# Mutating a minibinder against the ATP synthase epsilon subunit

The target is the epsilon subunit from the F1 sector of the membrane-bound ATP synthase of Pseudomonadota.

Target sequence: MQPGSVTVLADTAIRGQDLDEARALEAKRKAEEHIKSSHGDVDYAQASAELAKAIAKLRVIELTKKAM

Starting binder sequence: MSEKEKARKEYKELIEALKNRDYETALKLLKELYEIVLKYAKDEKAKTIFARFYEVMKNLIKILKKNGGNSSKELINAIETLLEALIEILELEQ

Computed backbone of the complex, before any changes:
């Protein structure tokens, strides 16, 4: 059984943290695609920084939820 | 001075070193900062995140050193952004 596999939009209140999480997940996905399509050392380094930033935002959100 | 206060000081000094093109000092400060933040890692996930930050920022600084200024503003902004995120995580890690 996969918890959280069902999301009922009407029952889910979108808070600032939930919106931030969705944005961070999308940024992570985009950074992963950017790494795959990167050309040269500078482009790869920038893509890797984008990925690291997205992962950091997800970690901050995780830690903030635990403190609540 | 606490370890977290030292980390905040070294973060600012690292950015100053980058602006002054002192990449040797920047790399030294990055390693010291990494060693500090590792002490606050709660779990293996945190350690993996900190190691990724270190390797990415180290590579960015090496590219800055090699390129002599091309794309420097964008690369420095990337490092600064990552450092801000790293400090934010450190503040939340107990």
């Amino acid at each position: 059984m996969q918890p959280g596999s069902v999301t009922v939009l009407a029952d889910t209140a979108i808070r600032g943290q939930d919106l931030d999480e969705a944005r961070a997940l999308e940024a992570k996905r985009k950074a992963e695609e950017h790494i795959k399509s990167s050309h040269g050392d500078v482009d790869y380094a920038q893509a890797s920084a984008e990925l690291a930033k997205a992962i950091a935002k997800l970690r901050v959100i995780e830690l903030t939820k635990k403190a609540m | 001075m606490s370890e977290k206060e030292k980390a905040r000081k070294e973060y600012k000094e690292l950015i100053e070193a980058l602006k002054n093109r002192d990449y040797e000092t920047a790399l030294k400060l990055l390693k010291e900062l990494y060693e500090i933040v590792l002490k606050y890692a709660k779990d293996e996930k945190a350690k993996t995140i900190f190691a990724r930050f270190y390797e990415v920022m180290k590579n960015l600084i090496k590219i800055l050193k090699k390129n002599g200024g091309n794309s420097s503003k964008e690369l420095i902004n990337a490092i600064e952004t990552l450092l801000e995120a790293l400090i934010e995580i450190l503040e939340l890690e107990q």

All structures and changes in binding described here are computational predictions, not experimental observations.

## Round 1: F53Y, L75Y, E88T, E93I

Binder F53 rests on target A52 and A56, L75 grazes target V42 and Q46, and E88 lies against target V60. Binder E93 forms a salt bridge with target R59 and touches target L63.

The variant is expected to be a much weaker binder than the starting design, which remains the incumbent. It cannot be placed reliably on the target. Burying a tyrosine hydroxyl against alanines and losing the salt bridge are both plausible costs.

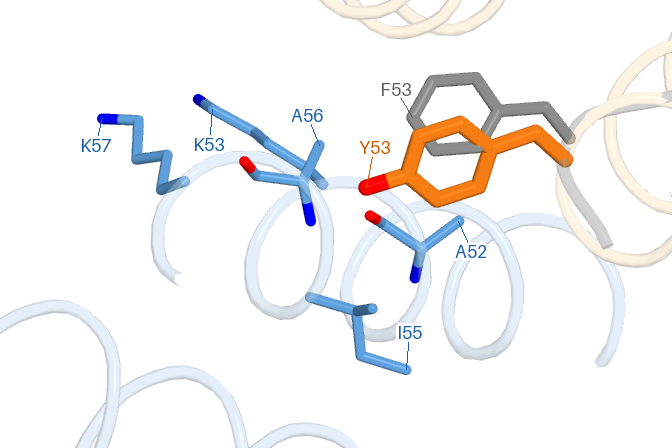
F53Y overlaid on the earlier pose, with the old side chain gray, the new one orange, and target residues including A52, I55 and A56 blue. Here and below, any dashes link polar atoms that lie close in one sampled model; the text counts only contacts that most of the models share.

## Round 2: D43G, E88D

D43, in a binder loop, pairs with target R59, while E88 on binder helix 4 contacts target V60.

This pair is expected to make a weaker binder, and its docking is uncertain. Glycine removes a charge partner for R59 and loosens the loop, while aspartate suits a helix less well than glutamate. Either could contribute.

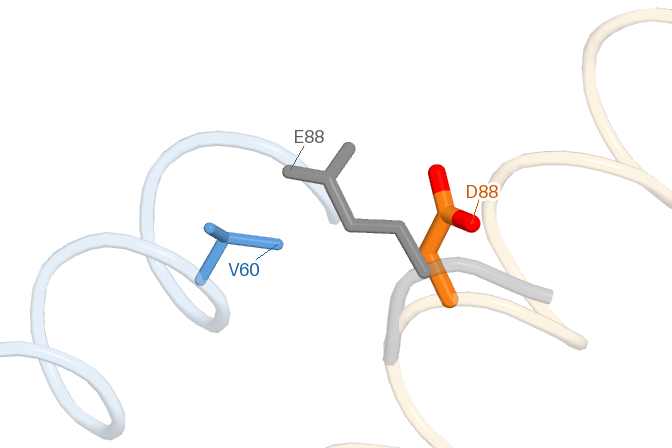
E88D beside target V60.

## Round 3: A46G, E74Q, E88A, I89V

Binder A46 just reaches target R59, and E74 hydrogen-bonds to target Q46. Binder E88 meets target V60, and I89 sits against target A56 and R59.

Predicted binding is essentially unchanged, so the incumbent stays. V89 keeps the isoleucine's partners and G46 still skims R59, but Q74 and A88 touch their partners only lightly, and binder F53 loses target A52. Apparently neither glutamate is essential in this pose.

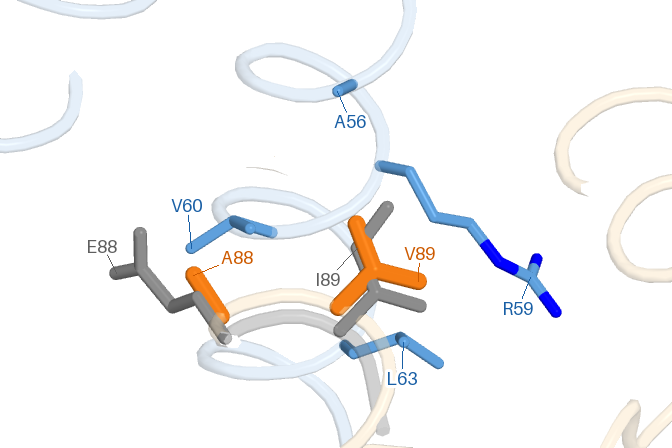
I89V and E88A with target A56, R59, V60 and L63.

## Round 4: I49Y, R52M, A78W, L82E

On binder helix 3, I49 contacts target I55 and R59, and R52 lies across target A52 and I55. On helix 4, A78 brushes target A49, and L82 covers target A49, A52 and K53.

A much weaker binder is expected, with no dependable model of the complex. L82E probably puts a charge against small nonpolar side chains, and the new aromatic rings may not fit.

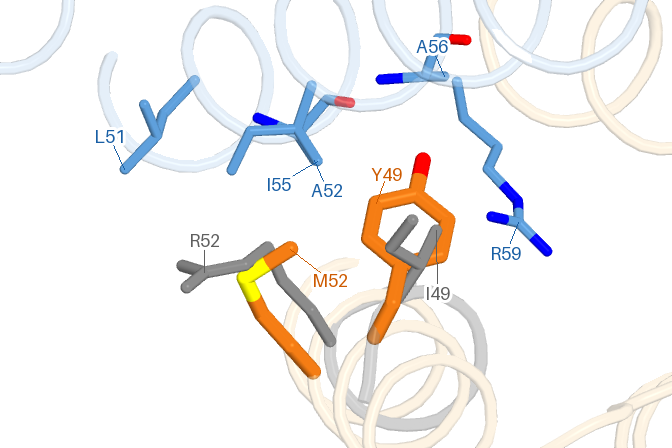
R52M and I49Y laid onto the earlier pose, near target L51, A52, I55 and R59.

## Round 5: K42R, A46I, V56E, E93P

Binder K42 has no persistent target contact, and A46 only skims target R59. Binder V56 sits on target S48 and A49, while E93 pairs with target R59 and touches target L63.

The result is expected to be a far weaker binder, and its position is unresolved. Glutamate at 56 may be costly to bury, while proline removes the charge at 93 and could fray the end of helix 4.

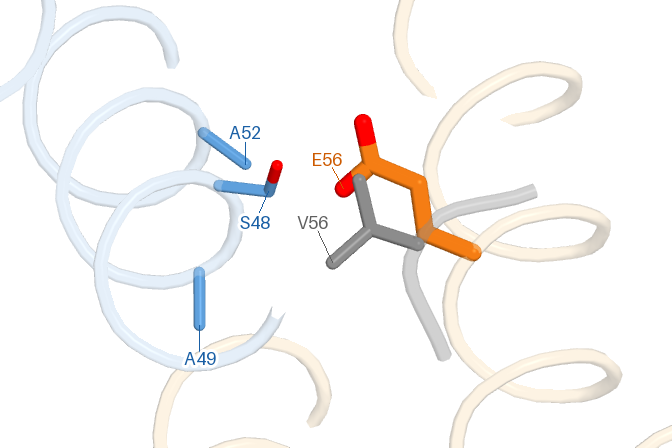
V56E facing target S48, A49 and A52.

## Round 6: D43E, R52M, I63F, S71G

Binder D43 bridges to target R59, and R52 leans on target A52 and I55. Binder I63 contacts target D41, with S71 just touching target V42.

Together these are expected to give a much weaker binder. No trustworthy geometry is available to show why, though a phenyl ring offers little to the carboxylate of D41.

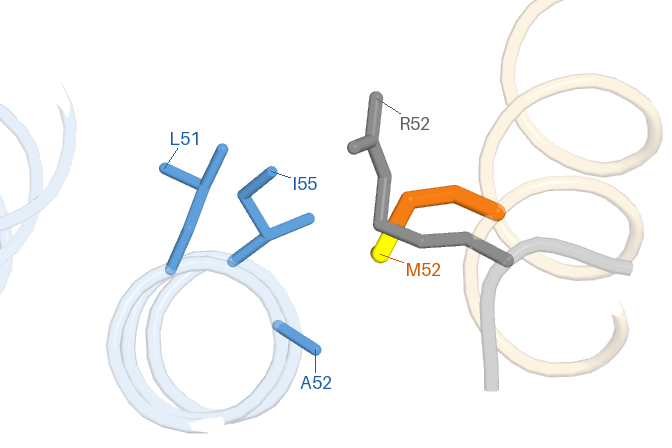
R52M next to target L51, A52 and I55.

## Round 7: F53W, V56P, I63S, L92M

Along binder helix 3, F53 meets target A52 and A56, V56 meets target S48 and A49, and I63 meets target D41. Binder L92 nestles against target V60 and L63.

This design is expected to be a weaker binder and has no well-defined placement. A mid-helix proline is the natural suspect because it breaks backbone hydrogen bonding, but its effect cannot be separated from the others.

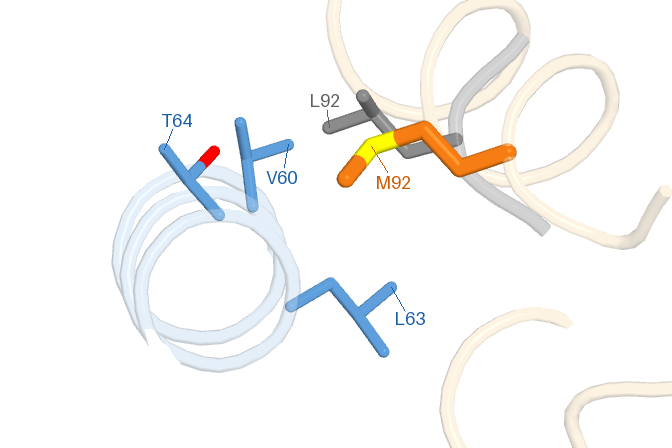
L92M with target V60, L63 and T64.

## Round 8: V56L, I63M, L82E, E93W

Binder V56 touches target S48 and A49, I63 touches target D41, and L82 lies over target A49, A52 and K53. Binder E93 forms its salt bridge to target R59 alongside target L63.

The expectation is a much weaker binder, again without a settled complex. As in round 4, a carboxylate replaces a central leucine, which is probably unfavorable. Losing the charge at 93 may add to the penalty.

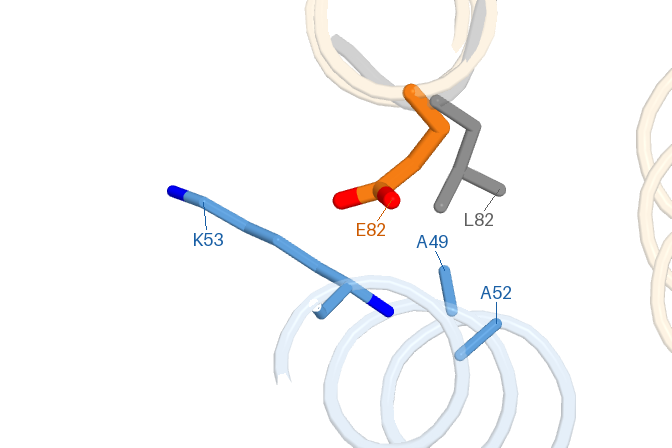
L82E superimposed on the earlier pose, against target A49, A52 and K53.

## Round 9: A46F, R52K, F53L, E88P

Binder A46 grazes target R59, and R52 contacts target A52 and I55. Binder F53 covers target A52 and A56, and E88 touches target V60.

This combination is expected to be a far weaker binder, and its contacts cannot be assigned. Since alanine at 88 is tolerated in round 3, distortion of helix 4 by proline is a likelier cause than loss of the glutamate. F46 may also crowd R59.

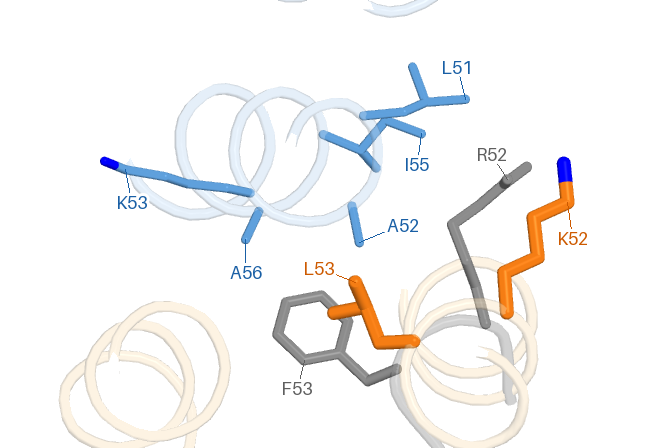
R52K and F53L on the earlier pose, near target L51, A52, I55 and A56.

## Round 10: I63R, L64Y

Binder I63 presents a hydrocarbon side chain to the acidic target D41. Its helix 3 neighbor L64 makes no lasting target contact.

The variant is expected to be a much stronger binder and becomes the incumbent, carrying both mutations forward. R63 forms a salt bridge with target D41 and lies against target Y44, while Y64 still has no stable partner on the target.

The pose also shifts. Binder D43 gains a salt bridge to target K66, though it approaches the like-charged target E62, against which binder K45 now packs. Binder R52 leaves target A52 and I55, and F53 leaves target A56. Arginine plausibly suits its site by offering charge to the aspartate and a broad surface to the tyrosine, but Y64 could help indirectly.

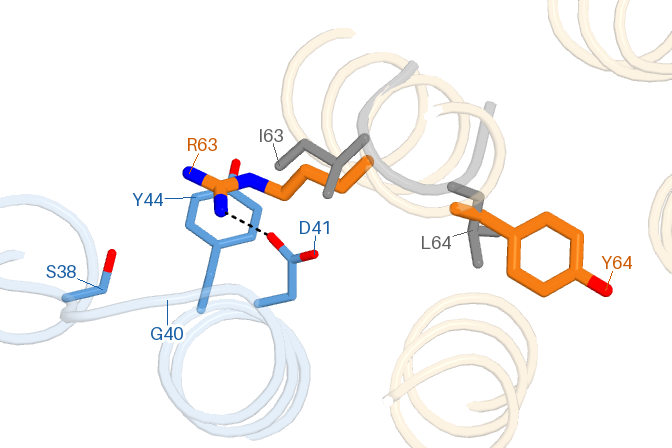
I63R and L64Y near target D41 and Y44, with the old binder laid onto the new pose.

## Round 11: V56L, L82I

In the shifted pose, binder V56 contacts target S48, and L82 contacts target S48 and A52.

This is expected to be about as strong a binder as the incumbent, and neither mutation is kept. L56 reaches target L51, which binder R52 gives up, while I82 retains the leucine's partners. These modest hydrophobic swaps seem to rearrange packing without a net gain.

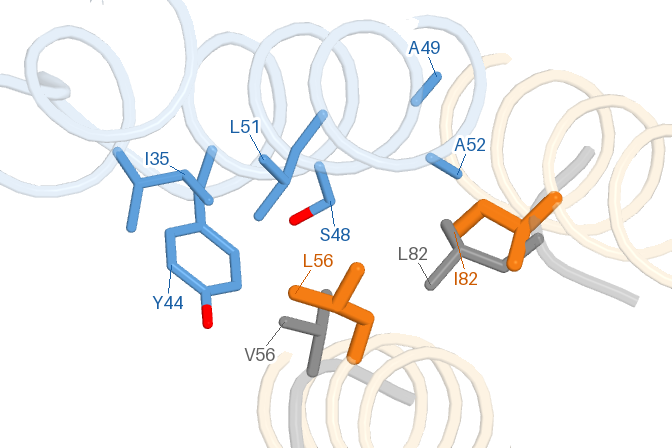
L82I and V56L among target S48, A49, L51 and A52.

## Round 12: D43P, S71T, A78E, E93A

Binder D43 pairs with target R59 and K66, close to target E62, and E93 also pairs with R59. Binder S71 brushes target V42, and A78 sits against target A45.

A far weaker binder is expected, with no reliable orientation. The mutations strip acidic partners from the target's basic patch and push a glutamate into an alanine-to-alanine contact, both likely liabilities.

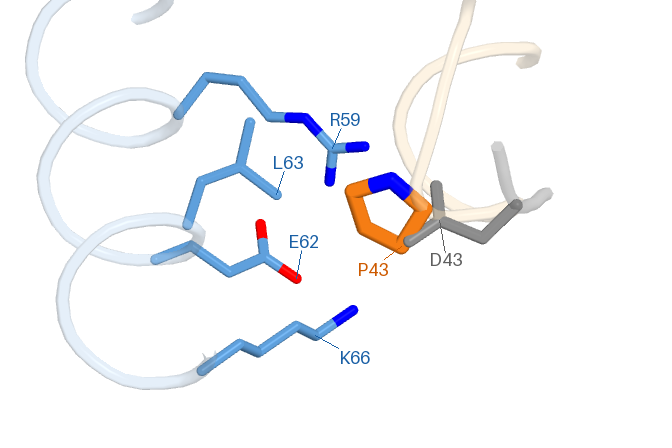
D43P overlaid on the earlier pose, with target R59, E62 and K66.

## Round 13: I49R, L82F, A85L, L92E

Binder I49 lies on target I55 and R59, L82 on target S48 and A52, A85 on target A52, and L92 on target V60 and L63.

The design is expected to be a much weaker binder and cannot be docked convincingly. Arginine at 49 may repel R59, glutamate at 92 would face a hydrophobic patch, and phenylalanine at 82 may be too bulky.

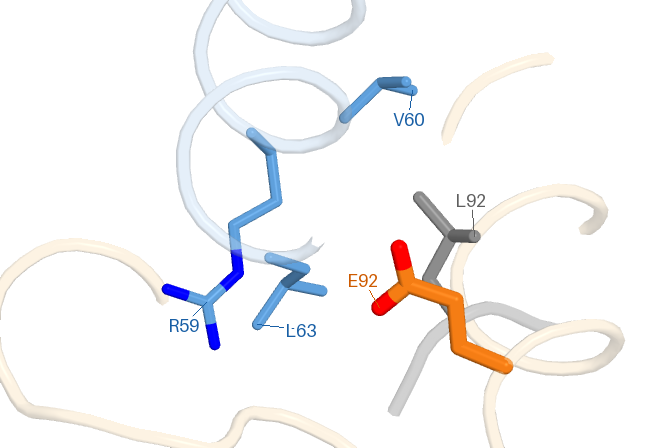
L92E placed on the earlier pose, beside target R59, V60 and L63.

## Round 14: K45R, R52K, L75A, I89V

Binder K45 pairs with target E62, and R52 now bridges to target E32 while touching target L51. Binder L75 contacts target D41, and I89 contacts target A56 and R59.

These substitutions are expected to yield a much weaker binder, and the uncertain complex offers no clear explanation. Lysine may reach E32 less well, and trimming L75 may remove support near D41.

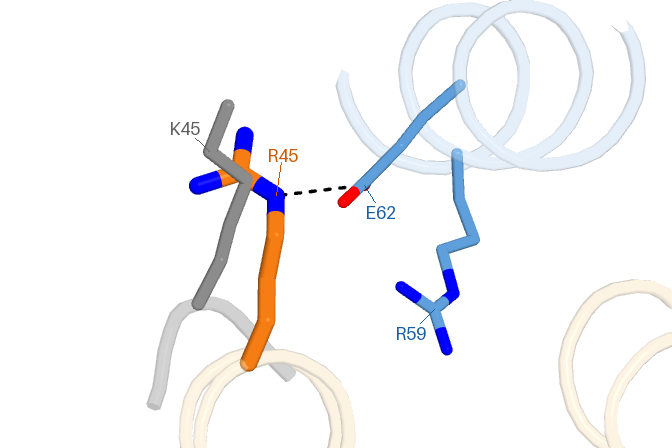
K45R with target R59 and E62.

## Round 15: I49E, V56N, S71A, L92I

Binder I49 rests against target I55 and R59, and V56 against target S48. Binder S71 skims target V42, while L92 covers target V60 and L63.

The prediction is a much weaker binder with an ill-defined pose. Making both 49 and 56 polar probably erodes the hydrophobic face of helix 3, even though glutamate could in principle pair with R59.

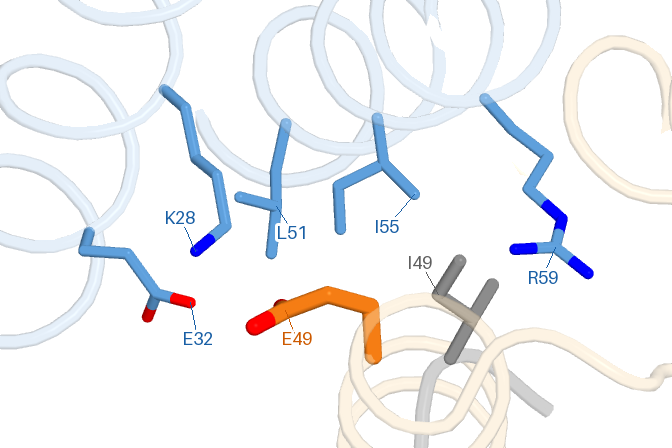
I49E laid onto the earlier pose, near target E32, L51, I55 and R59.

## Round 16: A46Q, N59I, E74L, E88L

Binder N59 lies against target Y44 and hydrogen-bonds to it, and E74 contacts target V42. Binder A46 lightly touches target R59, as E88 does target A56 and V60.

This variant is expected to be a far weaker binder, and no arrangement is predicted with assurance. Isoleucine cannot keep the side-chain hydrogen bond to Y44, and the added leucines may find too little surface to compensate.

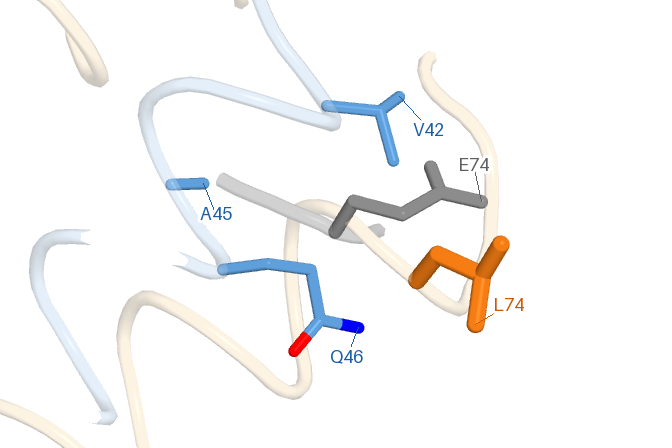
E74L beside target V42, A45 and Q46.

## Round 17: K42S, F53L, V56L, A85E

Binder K42 grazes target R59, and F53 contacts target A52 and I55. Binder V56 meets target S48, and A85 meets target A52.

The result is expected to be a stronger binder, so all four mutations enter the incumbent. S42 hydrogen-bonds to target R59, L53 keeps target A52, and L56 reaches target L51. E85 stretches across target A52, K53 and A56. Elsewhere, binder L82 gains target A49, while binder R52, L60 and I89 lose target L51, S48 and R59, respectively.

Replacing a positive charge near R59 with a hydroxyl may help, as may the longer reach of E85, although it forms no salt bridge. No single mutation can take the credit.

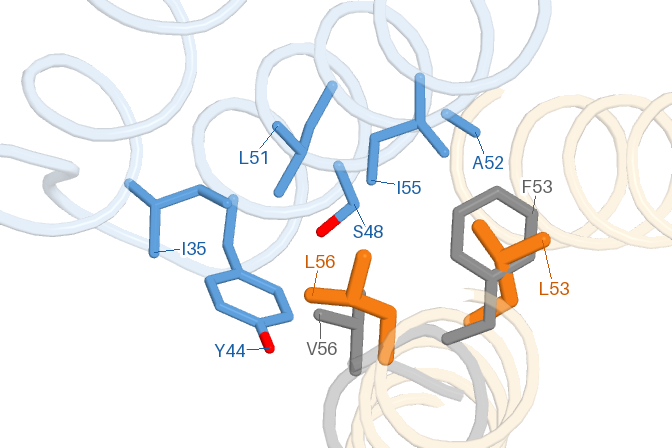
V56L and F53L with target S48, L51, A52 and I55.

## Round 18: D43P, R63M, E74L, L82F

Binder D43 bridges to target R59 and K66, while R63 pairs with target D41 and leans on target Y44. Binder E74 touches target V42, and L82 covers target S48, A49 and A52.

A much weaker binder is expected, with no credible placement. Salt bridges are removed at both ends of the interface, which could explain it, and F82 may also crowd the middle.

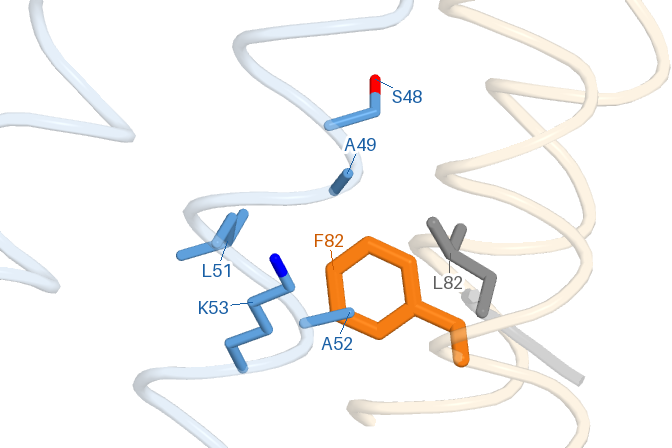
L82F superimposed on the earlier pose, against target S48, A49 and A52.

## Round 19: E3D, K45R, E74Q, L86M

Binder K45 lies against target E62 in a salt bridge, and E74 contacts target V42. Binder E3, on helix 1, and L86, on helix 4, have no consistent target partners.

This design is expected to be a stronger binder and replaces the incumbent. R45 keeps the bridge to E62, though near the like-charged target R59. Q74 stays on V42, and D3 and M86 gain no steady contact. The contacts do not explain the improvement.

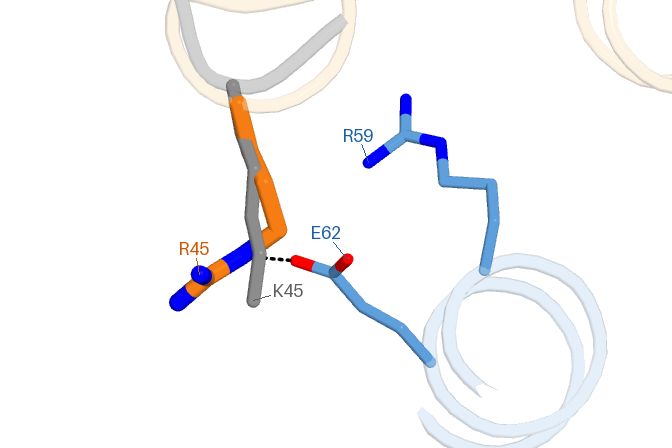
K45R alongside target R59 and E62.

## The best design

The round 19 design is the best overall and is expected to be a much stronger binder than the start. It carries E3D, K42S, K45R, F53L, V56L, I63R, L64Y, E74Q, A85E and L86M.

Final sequence: MSDKEKARKEYKELIEALKNRDYETALKLLKELYEIVLKYASDERAKTIFARLYELMKNLIKRYKKNGGNSSKQLINAIETLLEEMIEILELEQ

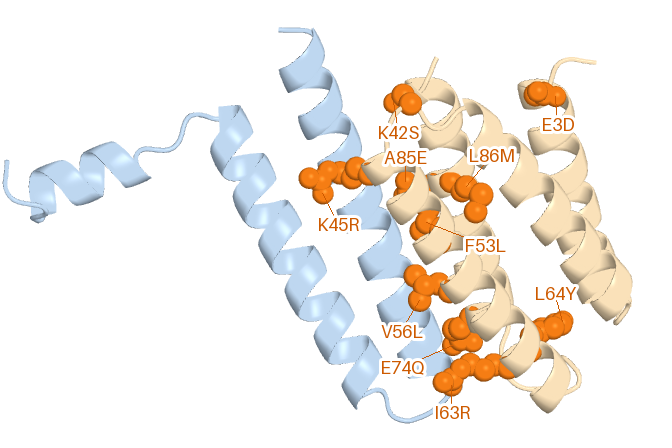
The final complex, with the target pale blue, the binder pale orange and side chains that differ from the start as orange spheres.

## What this target wants from a binder

The predictions favor a largely aliphatic center with complementary charges at either end. In the center, binder I49, L53, L56, L60, A78, L82 and I89 cover the target helix from Y44 to R59, and L92 extends the packing to target V60 and L63. Glutamate is accommodated at binder position 85, beside target K53.

At one end, the favored designs offer target D41 and Y44 an arginine at 63, with hydrogen bonds from binder N67 and N59, respectively. At the other, they give target R59 the acids D43 and E93 and a serine at 42, with D43 also reaching target K66. Basic residues at binder 45 and 52 meet target E62 and E32.

The predictions disfavor designs that remove these salt bridges, put proline in the interface helices, place charges at binder 49, 56, 78, 82 or 92, or add aromatic bulk at 78 or 82. Because every round combines mutations, these preferences are inferences from groups of changes.